# A nanobody against a clostridial DUF4280 protein

The target was a DUF4280 domain-containing protein from Clostridium, and the sequence used may represent one domain of it.

Target sequence: MAKIYVVRGAKIRCSLGSMDSRIMIPVSHGVYAAEKPVLNINDYKEGQNITHFGICKKTGEPCSPKITGPWDGGQENDFIENVPALRDNCTTNCSCGGEISIVHHDQTPG

Its site combined strand residues, including Lys11, Ser21 and Arg22, with loops bearing Arg8, Met19, Met24, Thr51, His52, Ile55 and Pro62. The binder was a 119-residue nanobody, numbered here sequentially along its chain.

Starting binder: EVQLVESGGGLVQPGGSLRLSCAASGFTVSTYYMSWVRQAPGKGLEWVSYITWIEGFTNYADSVKGRFTISRDNSKNTLYLQMNSLRAEDTASYYCARFPNYGNPSIVWGQGTLVTVSS

This is the structural model for those sequences.
């Protein structure tokens, strides 16, 4: 079974956002896919991993997401720093009511 | 003290080009999501473009994709927006913005620079 891990720079979407964002990680966990750092389900920190999704459709103001918790899902057989690796089917939520998801469909090497 | 100072706005004819600059002081632009946001007269904010701190990934609003290019020059600590093929609907005040990170939870805004696209 192909495993679709999420790496730094993957597009993420908030259901209430006006523009897709990029998930980031300033300091790698030390695990790489195609030379890009792989993320885990704990990579949901405002301002480090998840920052903004443009203008919030609910408020009309710049998005400043407050994430309610770690990503749901994850690859239970692959742990990075003692938690599951982040997968393309993972979701989390913004406290404003938006659902945050991974937009990538296929992550081929390179 | 953290500051963002935009320049390069002005009056331009449809089809023309402008380059906006945003000089930053008090922080390093390459360590933040940096963005351009615009507001047309009497309208709400429209998020135009961003560039990420690591690897410089970019994104653009559909309304400007293919015409506008965000970039930065780390040696000058400056963010740019190259605007080509300008249209009347691009008329707006353009703001440079530093988006929050873990240590700095607030958006920092520049003063804005007015771009007017008119015959």
């Amino acid at each position: 079974m192909a495993k679709i891990y999420v790496v730094r720079g993957a597009k993420i979407r908030c259901s209430l956002g006006s523009m897709d964002s990029r998930i980031m990680i300033p300091v790698s966990h030390g695990v790489y896919a195609a030379e890009k750092p792989v993320l885990n389900i704990n990579d949901y920190k405002e301002g480090q991993n998840i920052t903004h999704f443009g203008i919030c459709k609910k408020t009309g103001e710049p998005c400043s997401p407050k994430i309610t918790g770690p990503w749901d899902g994850g690859q239970e057989n692959d742990f990075i720093e003692n938690v599951p690796a982040l997968r393309d089917n993972c979701t989390t939520n913004c406290s404003c009511g938006g659902e945050i998801s991974i937009v990538h469909h296929d992550q081929t090497p390179g | 003290e953290v500051q963002l100072v935009e320049s390069g706005g002005g009056l331009v004819q449809p089809g023309g080009s402008l380059r906006l600059s945003c000089a930053a002081s008090g922080f390093t632009v390459s360590t933040y999501y940096m963005s351009w946001v615009r507001q047309a007269p009497g309208k709400g904010l429209e998020w135009v473009s961003y560039i990420t701190w690591i690897e410089g990934f970019t994104n653009y609003a559909d309304s400007v994709k293919g015409r506008f290019t965000i970039s930065r020059d780390n040696s000058k600590n400056t963010l740019y927006l190259q605007m080509n093929s300008l249209r009347a609907e691009d008329t707006a005040s353009y703001y440079c913005a530093r988006f929050p990170n873990y240590g700095n939870p607030s958006i920092v805004w520049g003063q804005g620079t007015l771009v007017t696209v008119s015959s």

All structures and outcomes were computed, and none was confirmed by experiment. Each step applied one or two swaps to the current lead, the best design up to that point.

## The binder's loops around the target's His52 and Arg8

In step 1, Y33W+F99S in the binder strengthened predicted binding. Tyr33 in CDR1 had hydrogen-bonded to the backbone of the target's Arg22 and lain against Met24, Thr51 and His52. Trp33 spread its larger ring over Arg22, Met24 and Thr51 and hydrogen-bonded to His52. In CDR3, Ser99 replaced phenylalanine's packing on His52 with another hydrogen bond. The small serine may have made room for the indole, though neither swap could be credited alone. Both were carried forward.

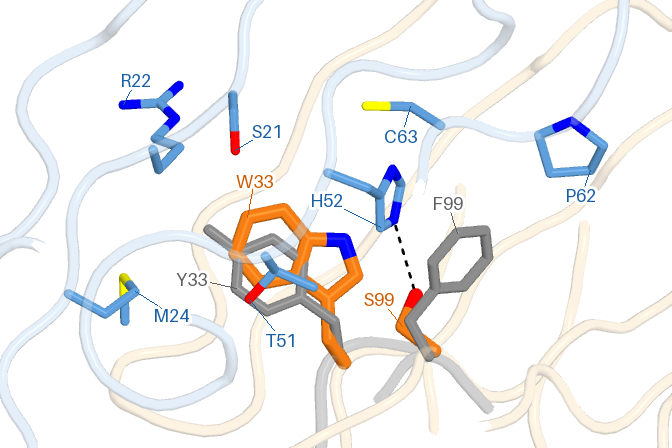
Y33W+F99S near the target's Arg22, Met24, Thr51 and His52, with old side chains gray, new ones orange and target residues blue. In every panel, a dashed line is a polar contact in that particular model; the discussion ignores those that don't recur across predictions.

Judged against the current lead, S35T+P100L in step 2 conferred much poorer predicted binding. The binder's Ser35 had only grazed the target's His52, and Pro100 had brushed Gly47 and Thr51. The variant could not be placed reliably on the target. Losing proline's constraint on CDR3 or adding bulk at position 35 might have been responsible.

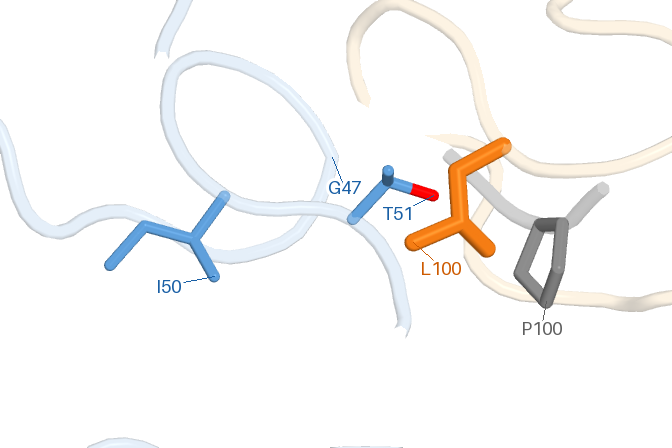
P100L beside the target's Gly47, Ile50 and Thr51.

For E55P+N101R, in step 3, the predicted change in binding was a large decrease. Glu55 in CDR2 had formed a salt bridge with the target's Arg8, while Asn101 in CDR3 had rested on Gly47. Proline removed a charge and restricted the backbone, and arginine added a long cationic chain. No dependable complex emerged to separate their effects.

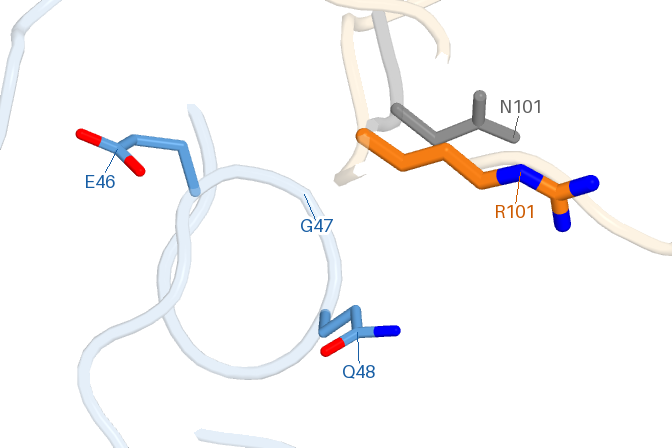
N101R beside the target's Glu46, Gly47 and Gln48.

For this binder, step 4's T31N was predicted to be about neutral. Neither threonine nor asparagine at this CDR1 position kept steady contact with the target, and Thr31 stayed.

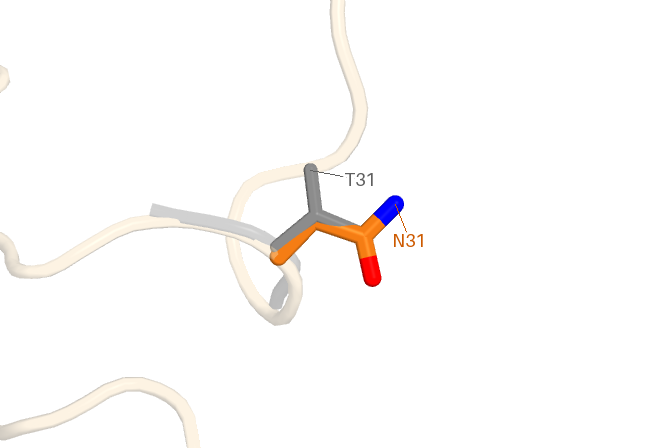
T31N, with no target residue near enough to be drawn.

## CDR2 along the target's Arg8 and Arg22

Carrying I54Q+T58Y in step 5, the nanobody was predicted to bind more strongly than the current lead. Its Ile54 had packed against the target's Arg8 and Pro26, whereas Gln54 gave up Pro26 and added a hydrogen bond to Arg8. Tyr58 kept threonine's main-chain hydrogen bond to Arg22 and also reached the target's terminal Gly110. Elsewhere, Ser99 lost its bond to His52. The pair entered the lead, with their separate contributions unresolved.

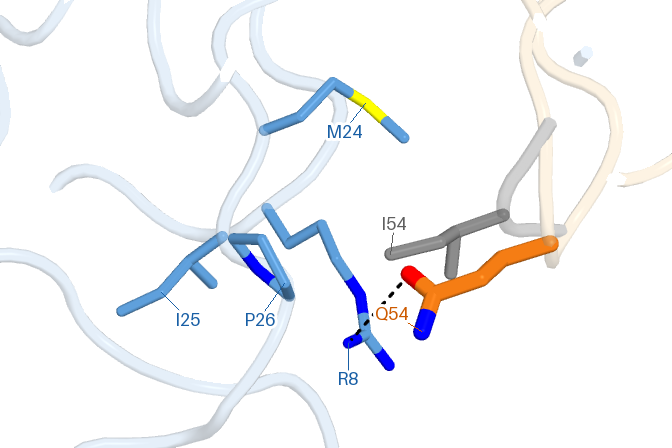
I54Q among the target's Arg8, Met24, Ile25 and Pro26.

In step 6, Y58T+S99F weakened predicted binding. The binder's Thr58 preserved the backbone bond to the target's Arg22 but lost the packing on Gly110. Phe99 pressed on His52, which serine had only skimmed, and Gln54 lost its hydrogen bond to Arg8. Restoring an aromatic contact at position 99 was thus not enough to keep the pair level with the lead.

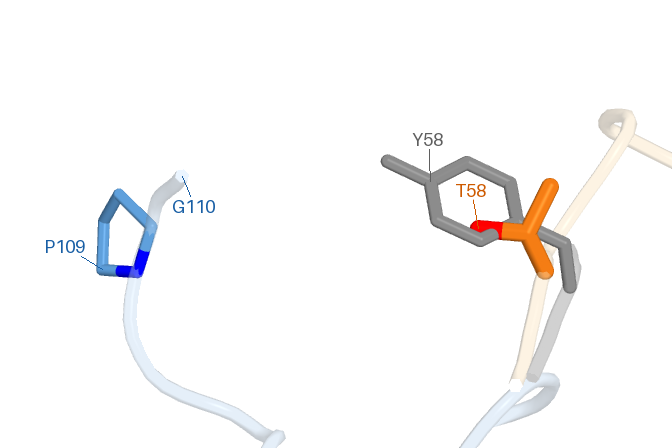
Y58T beside the target's Pro109 and Gly110.

Against the current lead, step 7's E55Q+F57W sharply diminished predicted binding and left no trustworthy bound arrangement. Glutamine removed the charge behind the binder's salt bridge to the target's Arg8. Phe57 had nestled among Arg8, Gly9, Arg22 and Met24, a space that may have been too tight for tryptophan. Either swap could have contributed.

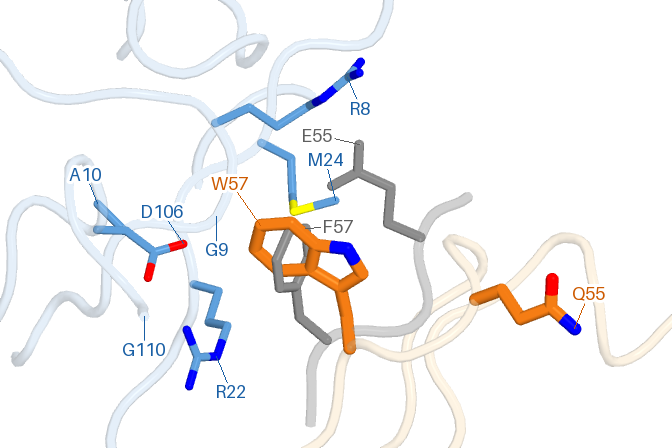
E55Q+F57W near the target's Arg8, Gly9, Arg22 and Met24.

## CDR1 and CDR3 facing the target's Gly47 to His52

The computed effect of W33Y+S99F, in step 8, was a large drop in binding. The binder's Tyr33 hydrogen-bonded to the target's Ser21 and touched Thr51 and His52, but lacked tryptophan's coverage of Arg22 and Met24. Phe99 again packed on His52, and Gln54 picked up Met24. This reversal of step 1 supported Trp33 and Ser99 as a pair, perhaps because the broad indole was worth more than those replacement contacts.

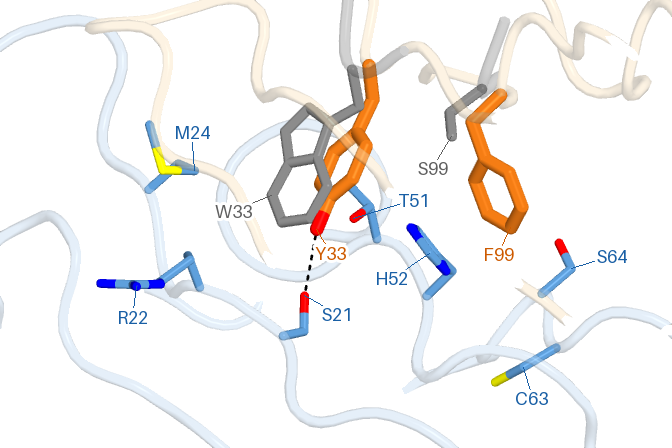
W33Y+S99F near the target's Ser21, Arg22, Met24, Thr51 and His52.

Step 9 tried T31N on the current lead, and it was again essentially neutral for predicted binding. Both side chains lacked any lasting contact with the target, so there was little to gain or lose. Threonine was retained.

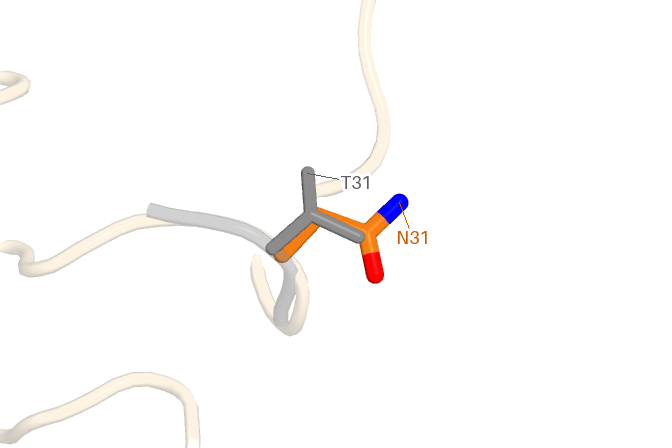
T31N, with no target residue within drawing distance.

With N101Q in step 10, the nanobody was expected to be a weaker binder than the current lead. Both amides made only glancing contact with the target's Gly47, and the binder's Ser99 even regained its hydrogen bond to His52. The contacts did not explain the loss.

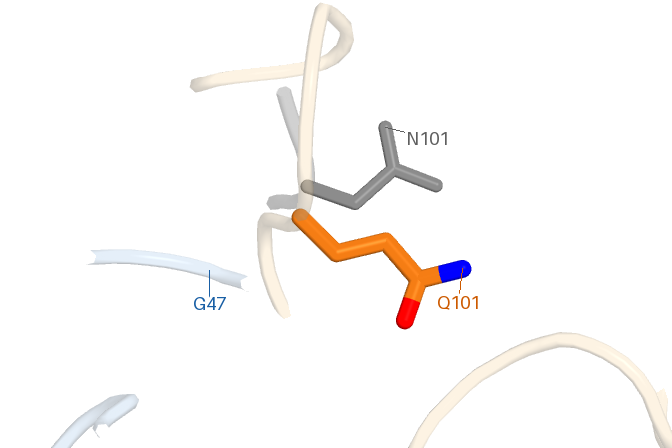
N101Q beside the target's Gly47.

In step 11, S35Q+N101T greatly weakened predicted binding, and no reliable complex was obtained. The binder's Ser35 and Asn101 had merely brushed the target's His52 and Gly47, respectively. As in step 2, a larger residue at position 35 accompanied the loss, suggesting limited room, but each time CDR3 had changed too.

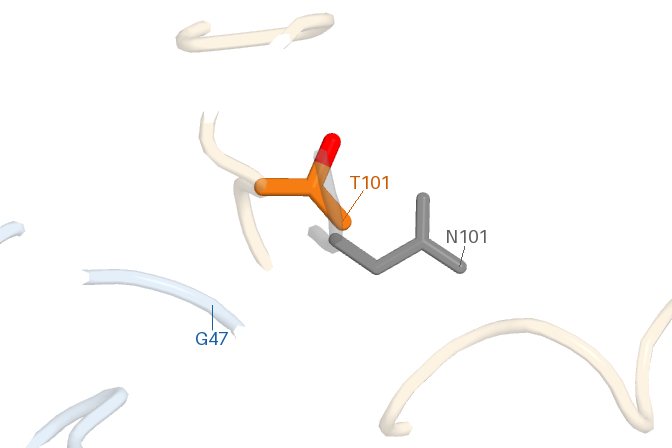
N101T beside the target's Gly47.

Compared with the current lead, W33Y+Y58T in step 12 conferred diminished predicted binding. The binder's Tyr33 hydrogen-bonded to the target's Ser21 but kept only Thr51 of tryptophan's four packing partners. Thr58 held its backbone bond to Arg22 and traded packing on Gly110 for a hydrogen bond to that residue's backbone. Ser99 bonded to His52, while Gln54 lost its bond to Arg8 and touched Met24. The new polar contacts apparently did not repay the lost aromatic surface.

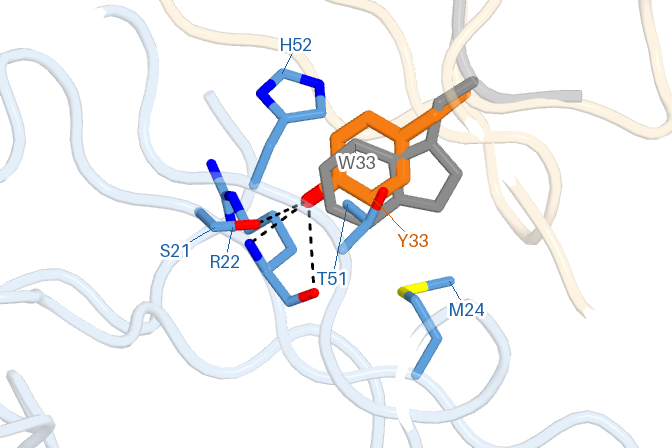
W33Y among the target's Ser21, Arg22, Met24, Thr51 and His52.

## CDR2 and neighbouring loops, from the target's Met24 to Gly47

For Q54I, in step 13, the predicted change in binding was an increase. The binder's Gln54 had hydrogen-bonded to the target's Arg8, whereas Ile54 packed against both Arg8 and Met24. A branched hydrocarbon plausibly suited methionine and the aliphatic stem of arginine better than an amide did. The gain came even though Glu55 lost its salt bridge to Arg8 and Thr52 its contact with Arg22.

Ile54 was carried forward. The lead now differed from that of step 1 only by T58Y, which identified tyrosine as the useful swap of step 5.

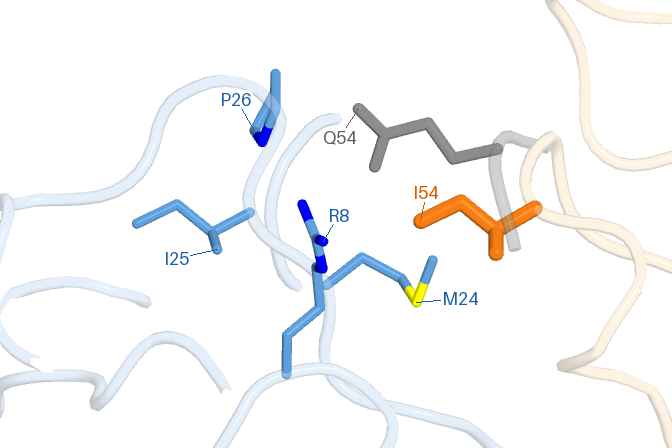
Q54I among the target's Arg8, Met24, Ile25 and Pro26.

For this binder, step 14's N59D hindered predicted binding. Asn59 in CDR2 had packed on the target's Met19 and hydrogen-bonded to the backbone of Asp20. Aspartate, which lacks the amide's hydrogen-bond donor, gave up both for a salt bridge with Lys11. The binder's Lys65 also came close to that lysine. Repulsion and the lost contacts probably outweighed the new ion pair.

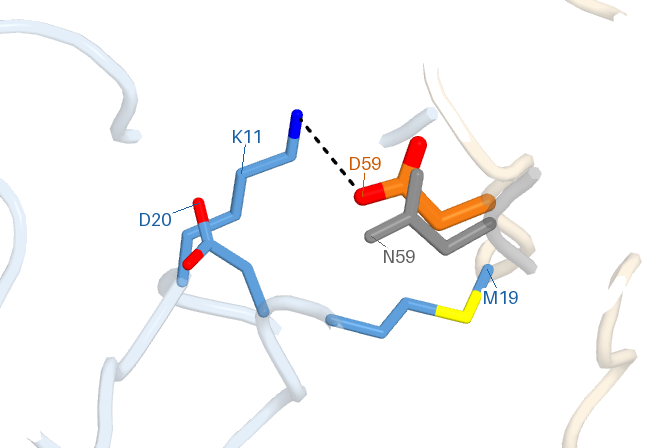
N59D near the target's Lys11, Met19 and Asp20.

Carrying Y50H+Y102F in step 15, the nanobody was predicted to be a far weaker binder, with no credible placement on the target. Tyr50 in CDR2 had lain across the target's Met19, Ser21 and Arg22 and hydrogen-bonded to the Asp20 backbone. Tyr102 in CDR3 had hardly reached Gly47 and Gln48. The shorter histidine was therefore the likelier cause, although it was not tested alone.

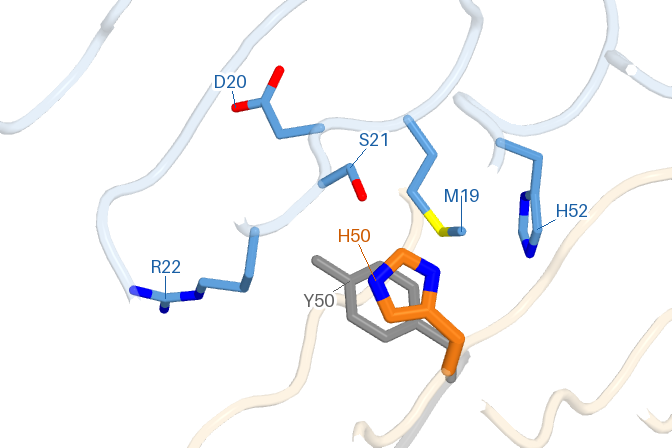
Y50H near the target's Met19, Asp20, Ser21, Arg22 and His52.

In step 16, W33Y+T52S severely weakened predicted binding and left the complex uncertain. The binder's Trp33 had covered the target's Arg22, Met24, Thr51 and His52, and Thr52 had also leaned on Met24. Both swaps removed carbon surface beside that methionine, a possible shared reason for the loss.

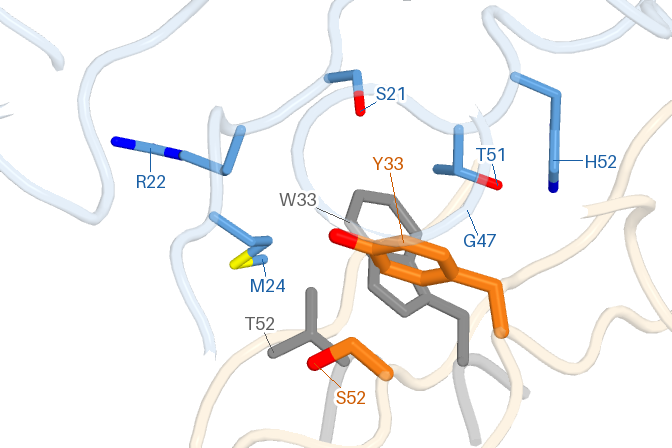
W33Y+T52S near the target's Arg22, Met24, Thr51 and His52.

Judged against the current lead, N101R in step 17 conferred much poorer predicted binding. Like the asparagine it replaced, the binder's Arg101 scarcely touched the target's Gly47, so contacts offered no explanation. Asparagine may have supported the shape of CDR3, which would fit the losses seen with arginine, glutamine and, in a pair, threonine.

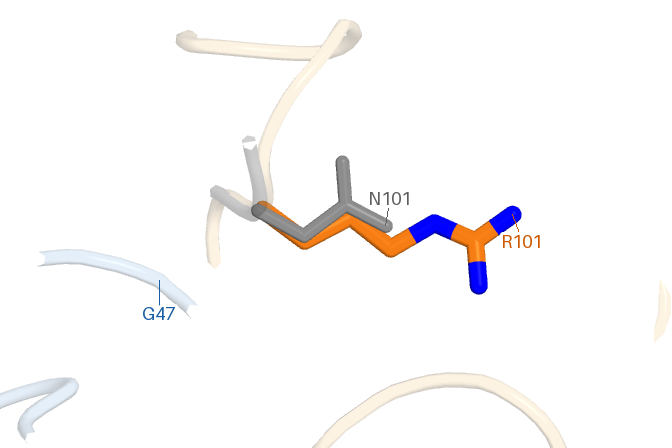
N101R beside the target's Gly47.

## The assembled interface

The best design was the lead from step 13, which differed from the start by Y33W+T58Y+F99S. It was predicted to bind far better than the starting nanobody, through a confidently modelled interface.

Final binder: EVQLVESGGGLVQPGGSLRLSCAASGFTVSTYWMSWVRQAPGKGLEWVSYITWIEGFYNYADSVKGRFTISRDNSKNTLYLQMNSLRAEDTASYYCARSPNYGNPSIVWGQGTLVTVSS

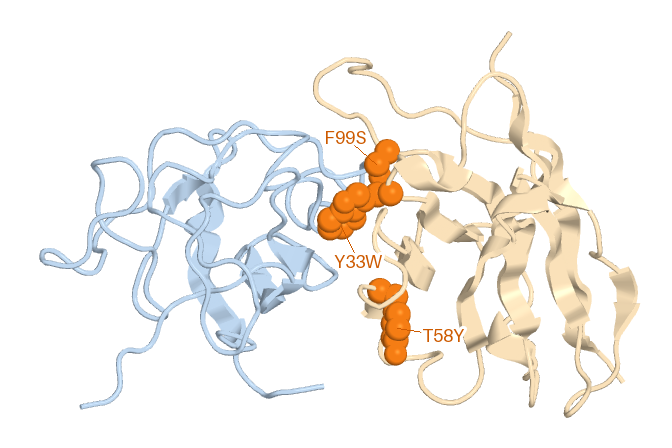
The whole final complex, with the target pale blue, the binder pale orange and side chains that differ from the start as orange spheres.

## What the target wants from a binder

The predictions favored broad aromatic and nonpolar cover around the target's Arg22 and Met24. The binder supplied it through Trp33, paired with a small Ser99, and through Thr52, Trp53, Ile54 and Phe57. Tyr50 and a neutral Asn59 each packed on the target's Met19 and hydrogen-bonded to the Asp20 backbone. Tyrosine was preferred to threonine at position 58, although its only steady final contact was the backbone bond to Arg22 that both could make. The binder's Leu45, Trp47, Ile107 and Trp109, never varied, together covered the target's Ile55 and Pro62.

The predictions argued against glutamine at binder position 54, aspartate at 59, and glutamine or arginine at 101. On the weaker evidence of paired swaps, they also disfavored smaller side chains at 33, 50 and 52, larger ones at 35, 57 and 99, and replacement of Glu55 or Pro100. Position 31 tolerated either threonine or asparagine. At this site, a new hydrogen bond or salt bridge was generally a poor predicted trade when it cost close packing.